# Tuning a nanobody against a cupin domain protein

The starting design is a 123-residue nanobody that meets its target, a cupin domain-containing protein from Verrucomicrobiota, with CDR2, CDR3 and part of its framework.

Target: MNTLLSPTEPGHLSLLAPVATTTHGIVSRAVITTPALRLTLFHFAVGQELSEHTSKARAIVQILTGGCRFTVNGTAHELRAGDLLAMPPRAPHSVFATEAFSMLLTQITEPAATETAAPAATAAPSAR

Starting nanobody: QWQLVESGGGLVQAGGSLRLSCTASGFTVSDAYNGWYRQTAGNEREWVAFIDQDGDTFYADSVKGRFTISRDNAKNTVYLQMNSLKPEDTAVYYCAAIVFTPVGGDQEIHDYWGQGTPVTVSS

The predicted pose of the binder on its target:
């Protein structure tokens, strides 16, 4: 079993309940995973950092406990418990734990822009 | 211990090309998120290019159309092809990897860095 909640049955959990956190490092746990949606719970020890990276998913970060510096598109956001940060697809971002913190990451996979379900008069030239 | 070793840096004239290589040991590059970053004196390190586990590639606006990140899984190596180089591309280039290691029902996440390889673009 690789997720805390079933993607096909109702369920609940407390995101603030103690989880086995290491004395150091960054740990994640999948909460729900479907083709379109991923919820992941993260715990960062103080001073931990994730280097700047990006993804194709639209993302929402909710800080549950503690605080961090979350940088998106080069702009730093000082976040604390109760704060929410939205990131559009492909936004470069990095995270630094200014104190030990936890966050819920919600990732939504949007349909591919190249799908031709409806023809567009402004379709990109074939030279692409 | 995990290692990332960069190579391919050096001195090149403006308009020229270089290919940087980053060879990993201790983990498989296709199981990680891999990126190239650069740093000029007195400035923060900036992200340049990124390749995810699915092979999707992403670029900073300043390098789009000139730089290409790629991966050779057989050699466990990530490349940065740098074309049409400009003096403002002068920097120390670092490769880095975000590696996910299963631990019970959780994943530990590790951020590994290479030593850096200097690139100088003369005008």
């Amino acid at each position: 079993m690789n997720t805390l909640l079933s993607p096909t049955e109702p369920g609940h959990l407390s995101l603030l309940a103690p989880v086995a956190t290491t004395t150091h490092g960054i740990v994640s746990r999948a909460v729900i995973t479907t083709p379109a949606l991923r919820l992941t719970l993260f715990h960062f020890a103080v001073g931990q950092e994730l280097s700047e990276h990006t993804s194709k998913a639209r993302a929402i970060v909710q800080i549950l406990t503690g605080g961090c510096r979350f940088t998106v598109n080069g702009t730093a956001h000082e976040l604390r418990a109760g704060d929410l940060l939205a990131m559009p697809p492909r936004a470069p971002h990095s995270v630094f734990a200014t104190e030990a913190f936890s966050m819920l990451l919600t990732q939504i996979t949007e349909p591919a822009a190249t799908e031709t379900a409806a023809p567009a008069a402004t379709a990109a030239p074939s030279a692409r | 211990q995990w290692q990332l070793v960069e190579s391919g840096g050096g001195l090149v004239q403006a308009g020229g090309s270089l290919r940087l290589s980053c060879t990993a040991s201790g983990f498989t590059v296709s199981d990680a998120y891999n990126g190239w970053y650069r740093q000029t004196a007195g400035n923060e390190r900036e992200w340049v290019a990124f390749i995810d586990q699915d092979g999707d590639t992403f670029y900073a606006d300043s390098v789009k159309g000139r730089f290409t990140i790629s991966r050779d899984n057989a050699k466990n190596t990530v490349y940065l092809q740098m074309n049409s180089l400009k003096p403002e591309d002068t920097a120390v280039y670092y490769c880095a990897a975000i590696v996910f290691t299963p631990v019970g029902g959780d994943q530990e996440i590790h951020d590994y860095w290479g030593q850096g390889t200097p690139v100088t673009v003369s005008s």

Numbering is sequential along each chain, not an antibody scheme. In CDR3, Gln107 and Ile109 pair backbones with target Ser28 and Ile26, while Asp106 forms a salt bridge with target Arg29. Nanobody Tyr37, Trp47, Phe50, Ile98, Asp111 and Trp113 cover the target from Leu50 to Thr54, and two CDR2 aspartates meet target Lys56.

All structures and mutation effects here are computed, not measured. Each mutant is compared with its parent, the best design so far.

## Q107E and H110N

What do an added acid and an asparagine do in CDR3?

Prediction: The pair is neutral, so the parent stays. Glu107 keeps the backbone bond to target Ser28 and adds a salt bridge to Arg128, the target's last residue, apparently to little effect. Position 110 has no steady contact either way.

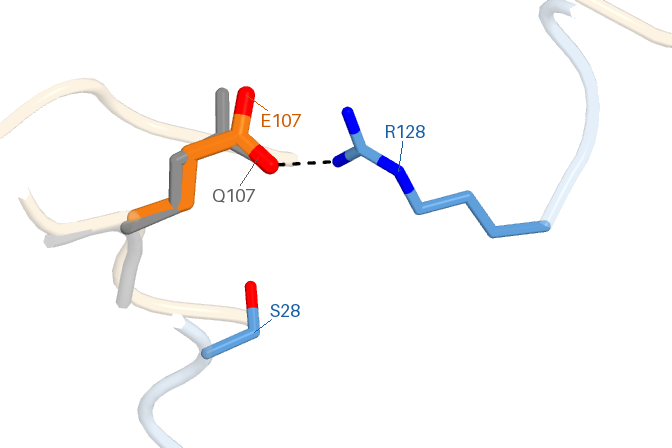
Q107E beside target Ser28 and Arg128, with the old side chain gray, the new one orange and target residues blue. Only one of the repeated predictions is pictured each time, with dashes for its possible hydrogen bonds; a bond that most other predictions lack is treated as absent in the text.

## I109K

Can lysine replace this CDR3 isoleucine?

Prediction: It is strongly deleterious. Ile109 rests against target Ile26 and Phe42, whereas the mutant cannot be placed reliably. That greasy patch probably offers a charge no compensation for lost water.

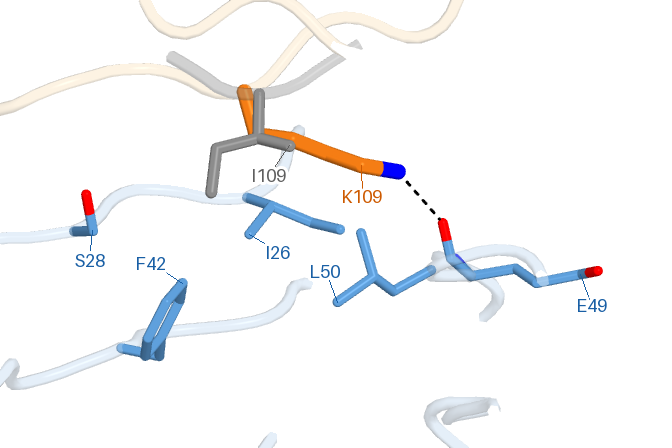
I109K with target Ile26, Phe42 and Leu50.

## G105D

What happens when a CDR3 glycine becomes aspartate?

Prediction: The mutation is beneficial and is carried forward. Asp105 retains the backbone hydrogen bond to target Arg29 and adds packing and a salt bridge, both of which Asp106 gives up. Position 105 seems the better place from which to pair with this arginine.

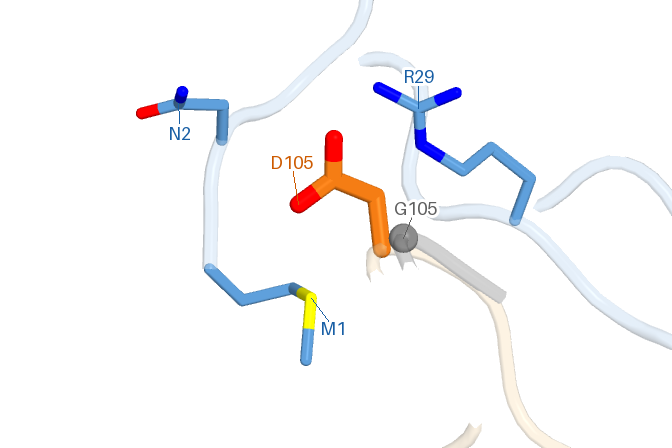
G105D near target Met1, Asn2 and Arg29.

## Q53E and D105G

What if CDR2 gains an acid while CDR3 loses one?

Prediction: The trade is deleterious. Nanobody position 53 makes no lasting contact before or after, and the bridge to target Arg29 returns to Asp106. Undoing G105D likely explains the cost.

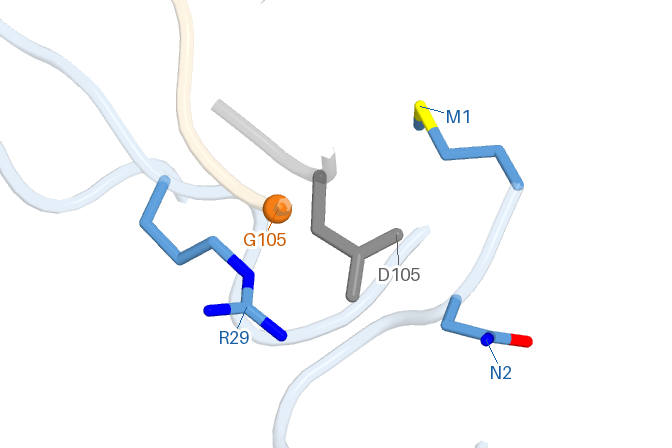
D105G near target Met1, Asn2 and Arg29.

## D56R

How does a charge reversal in CDR2 fare?

Prediction: It comes out deleterious. Asp56 formed a salt bridge with target Lys56, while Arg56 brings positive charge near target Lys56 and Arg90, suggesting repulsion.

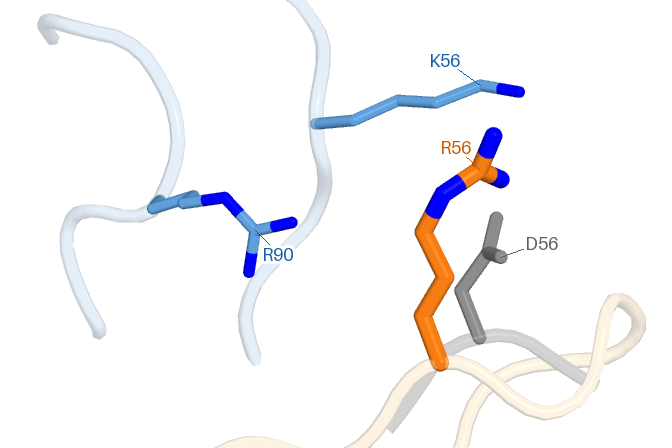
D56R with target Lys56 and Arg90.

## I109F

What does an aromatic ring do at position 109?

Prediction: The effect is strongly deleterious. Phe109 keeps the old contacts and also reaches target Ser28 and Leu50, but nanobody Trp113 loses target Ser51 and nanobody Tyr33 loses target His53. The extra bulk may unseat the rest of the interface.

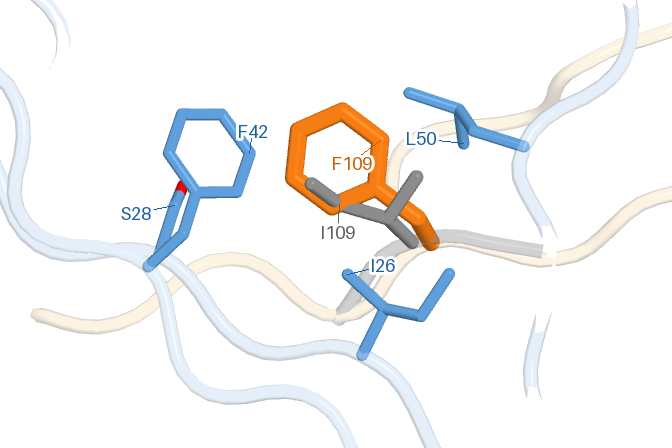
I109F among target Ile26, Ser28, Phe42 and Leu50.

## F50Y and D106V

What follows from a hydroxyl in CDR2 and a valine in CDR3?

Prediction: Together they are deleterious. Tyr50 still lies against target His53 and Thr54, and Val106 touches target Arg29 as well as Val27. However, the nanobody shifts and its Tyr33 leaves target His53. Either mutation could be responsible.

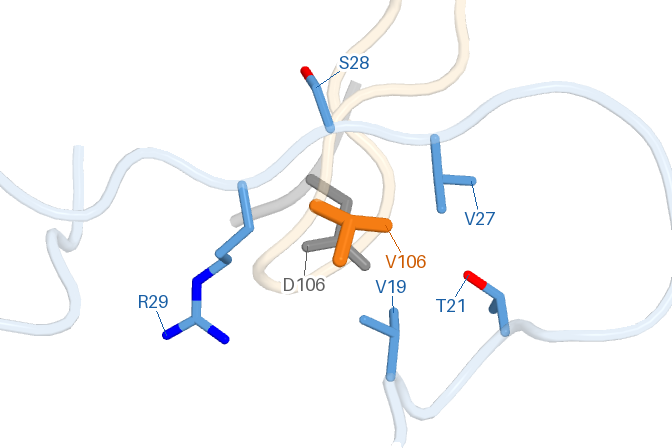
D106V near target Val27 and Arg29.

## D105G and D106E

Can one longer acid stand in for two aspartates?

Prediction: This mutant is deleterious. Glu106 touches target Thr21 and Arg29 without a salt bridge, and Gly105 has no steady partner. Losing Asp105 is again the likely cause.

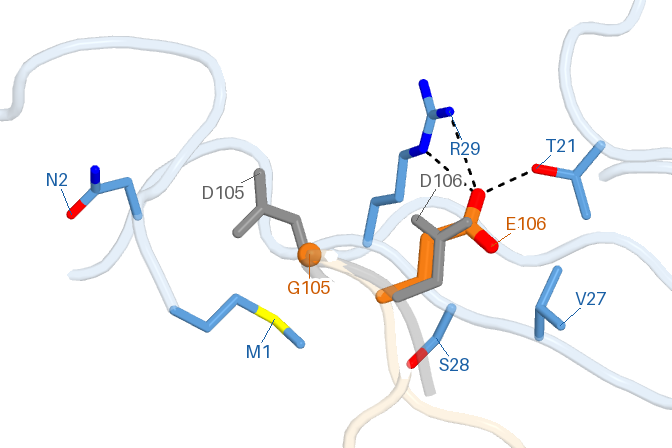
D105G and D106E near target Thr21, Val27 and Arg29.

## I98Y and E108Y

How does CDR3 respond to two tyrosines?

Prediction: They are strongly deleterious as a pair. Ile98 sat against target Leu50 and His53, but Tyr98 only grazes target Leu50 and Ser51. Tyr108 meets target Val27, yet the pose moves and nanobody Tyr33, Tyr37 and Phe50 lose contacts, possibly through crowding at 98.

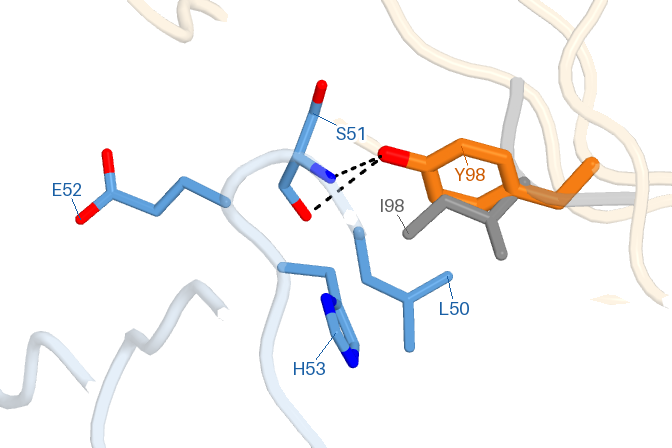
I98Y beside target Leu50 through His53.

## D106E and D111N

What if one aspartate lengthens and another becomes an amide?

Prediction: The combination is beneficial and becomes the parent. Glu106 leans on target Arg29, and Asn111 preserves the hydrogen bonds to target Ser51. Nanobody Tyr37 gains a bond to that serine, while Trp113 switches its own to target Glu49. Removing a charge near Glu49 may help, though neither mutation is tested alone.

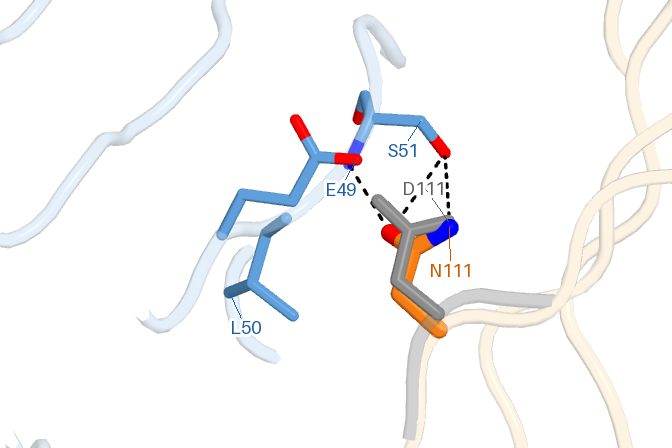
D111N with target Glu49, Leu50 and Ser51.

## D105E and N111M

What do longer side chains do at these two sites?

Prediction: The result is strongly deleterious. Glu105 keeps the bridge to target Arg29, but Met111 loses the hydrogen bonds to target Ser51, and the new bonds from nanobody Tyr37 and Trp113 disappear. This points to methionine without isolating it.

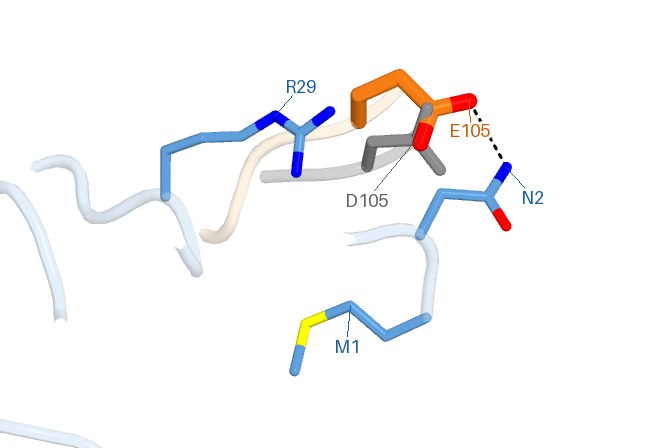
D105E near target Asn2 and Arg29.

## G104S and D105V

How do serine and valine suit this stretch of CDR3?

Prediction: The pair is deleterious. Ser104 finds no steady partner, and Val105 merely brushes target Arg29. The missing salt bridge and hydrogen bonds to target Arg29 and Asn2 plausibly account for it.

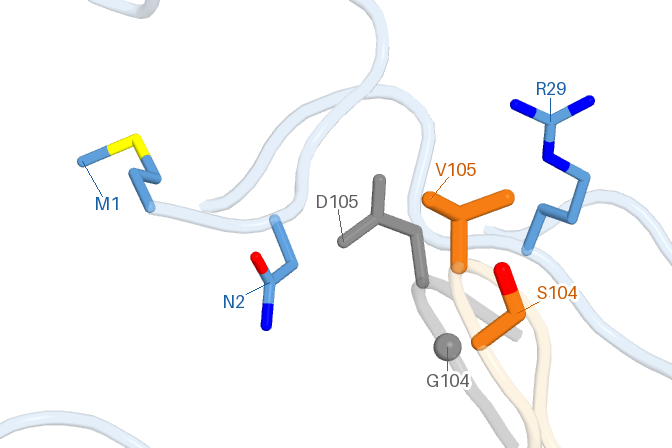
G104S and D105V near target Met1, Asn2 and Arg29.

## I98H and E108Y

What if histidine accompanies the tyrosine at 108?

Prediction: The mutant is deleterious. His98 keeps isoleucine's packing and adds hydrogen bonds to target Ser51, while Tyr108 meets target Val27. Nanobody Glu106 loses target Arg29, but the contacts give no clear explanation.

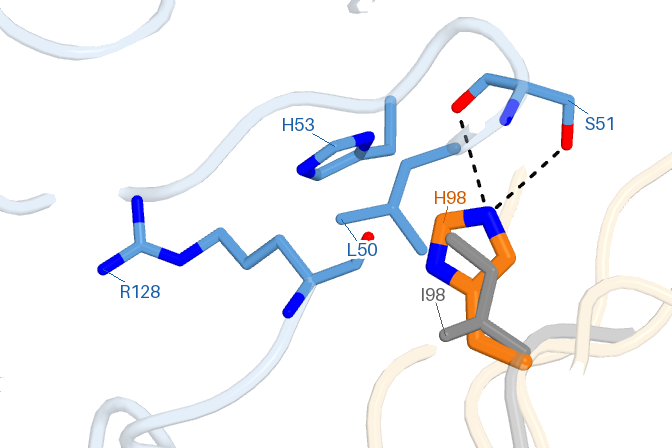
I98H with target Leu50, Ser51 and His53.

## V103G and I109D

What comes of exchanging two hydrophobic residues for glycine and aspartate?

Prediction: The exchange is strongly deleterious. No dependable binding arrangement emerges. Val103 had no steady contact, so the likelier cause is a charge facing target Ile26 and Phe42, as with I109K.

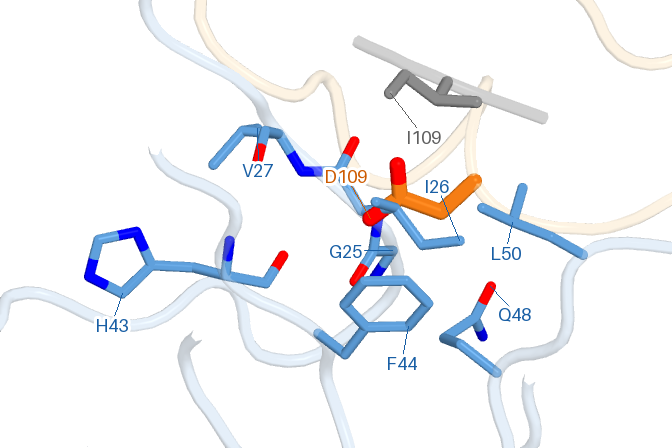
I109D, laid onto the parent's pose, near target Ile26, Phe44 and Leu50.

## D105R and Q107F

How do arginine and phenylalanine fare in CDR3?

Prediction: They are jointly deleterious. Phe107 preserves glutamine's contacts with target Met1 and Ser28. Arg105 bonds to the backbone of target Thr3 but abandons target Arg29, as might be expected of like charges.

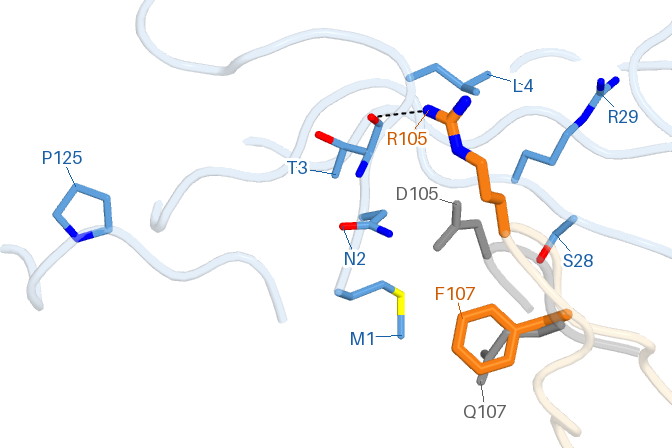
D105R and Q107F near target Met1, Thr3, Ser28 and Arg29.

## I98N and Q107K

What do an amide at 98 and a base at 107 bring?

Prediction: Their effect is strongly deleterious. Lys107 keeps the existing contacts, but Asn98 loses target His53, and nanobody Asn111 loses its hold on target Leu50 and the Ser51 backbone. Poorer hydrophobic packing at 98 is a plausible reason.

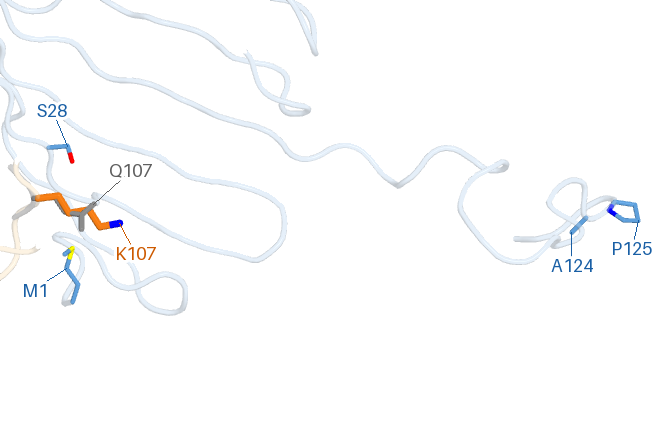
Q107K near target Met1, Ser28 and Pro125.

## Y33L and F58D

What happens when aromatics in CDR1 and CDR2 become leucine and aspartate?

Prediction: The change is beneficial, and both mutations are kept. Leu33 gives up target Ser126 and Arg128 and only skims His53. Asp58 trades broad packing for a hydrogen bond to target Thr54 and a salt bridge to target Arg90. Nanobody Asp56 turns to that arginine, while nanobody Asp52 and Asp54 pair with target Lys56. Better charge matching may explain the gain, although Leu33 could contribute.

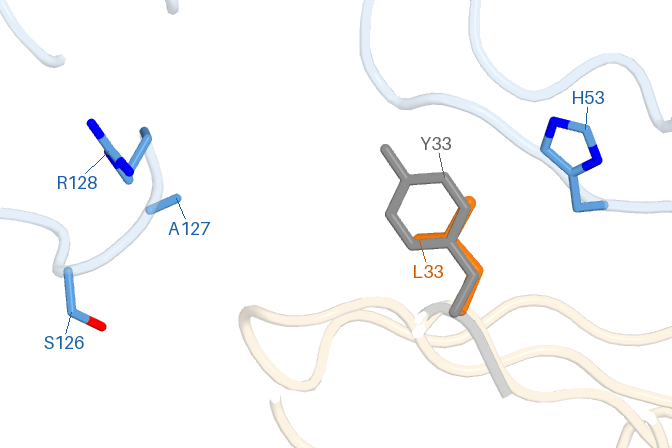
Y33L near target His53, Ser126 and Arg128.

## L33I and D56N

Do two substitutions that preserve size matter?

Prediction: Together they are strongly deleterious. Ile33 gains packing against target His53, but Asn56 loses the bridge to target Arg90, and nanobody Asp52 and Asp54 lose theirs to target Lys56. The acidic cluster may work as a unit, though the two mutations are not separated.

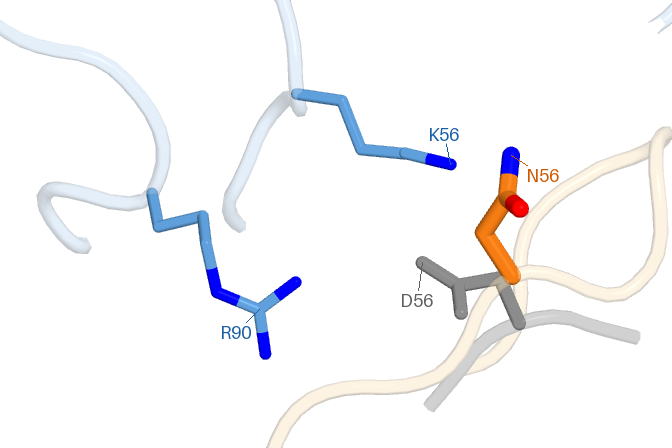
D56N with target Lys56 and Arg90.

## The resulting design

The best design carries Y33L, F58D, G105D, D106E and D111N. It is predicted to be far better than the start, with a confidently modelled interface.

Final nanobody: QWQLVESGGGLVQAGGSLRLSCTASGFTVSDALNGWYRQTAGNEREWVAFIDQDGDTDYADSVKGRFTISRDNAKNTVYLQMNSLKPEDTAVYYCAAIVFTPVGDEQEIHNYWGQGTPVTVSS

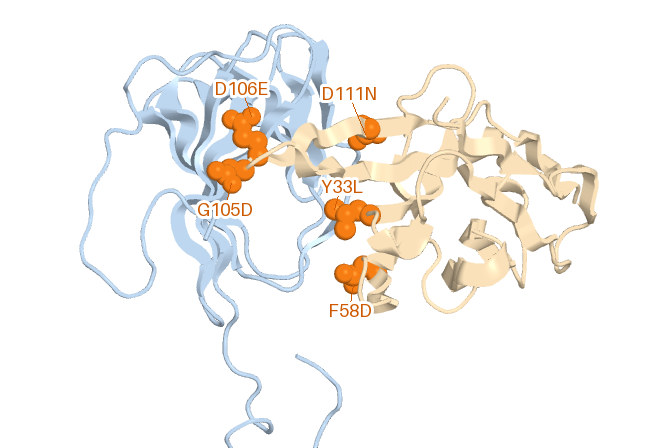
The final complex, with the target pale blue, the nanobody pale orange and side chains that differ from the start as orange spheres.

## What this target wants

The predictions favor a CDR3 that pairs its backbone with target Ile26 and Ser28, with medium-sized aliphatic side chains alongside: Ile109 against target Ile26 and Phe42, and Ile98 against target Leu50 and His53. Every mutant with an aromatic, polar or charged replacement at either site fares worse.

Around target Ser51, they favor a small hydrogen-bonding residue such as Asn111, supported by framework Tyr37 and Trp113. Nanobody Trp47 and Phe50 supply aromatic packing nearby.

They also favor acids facing the target's basic residues: Asp105, with Glu106 beside it, at target Arg29, and nanobody aspartates 52, 54, 56 and 58 at target Lys56 and Arg90. The changes to avoid are neutralizing or reversing the charge at 105 or 56, and adding bulk that gains local contacts while displacing others.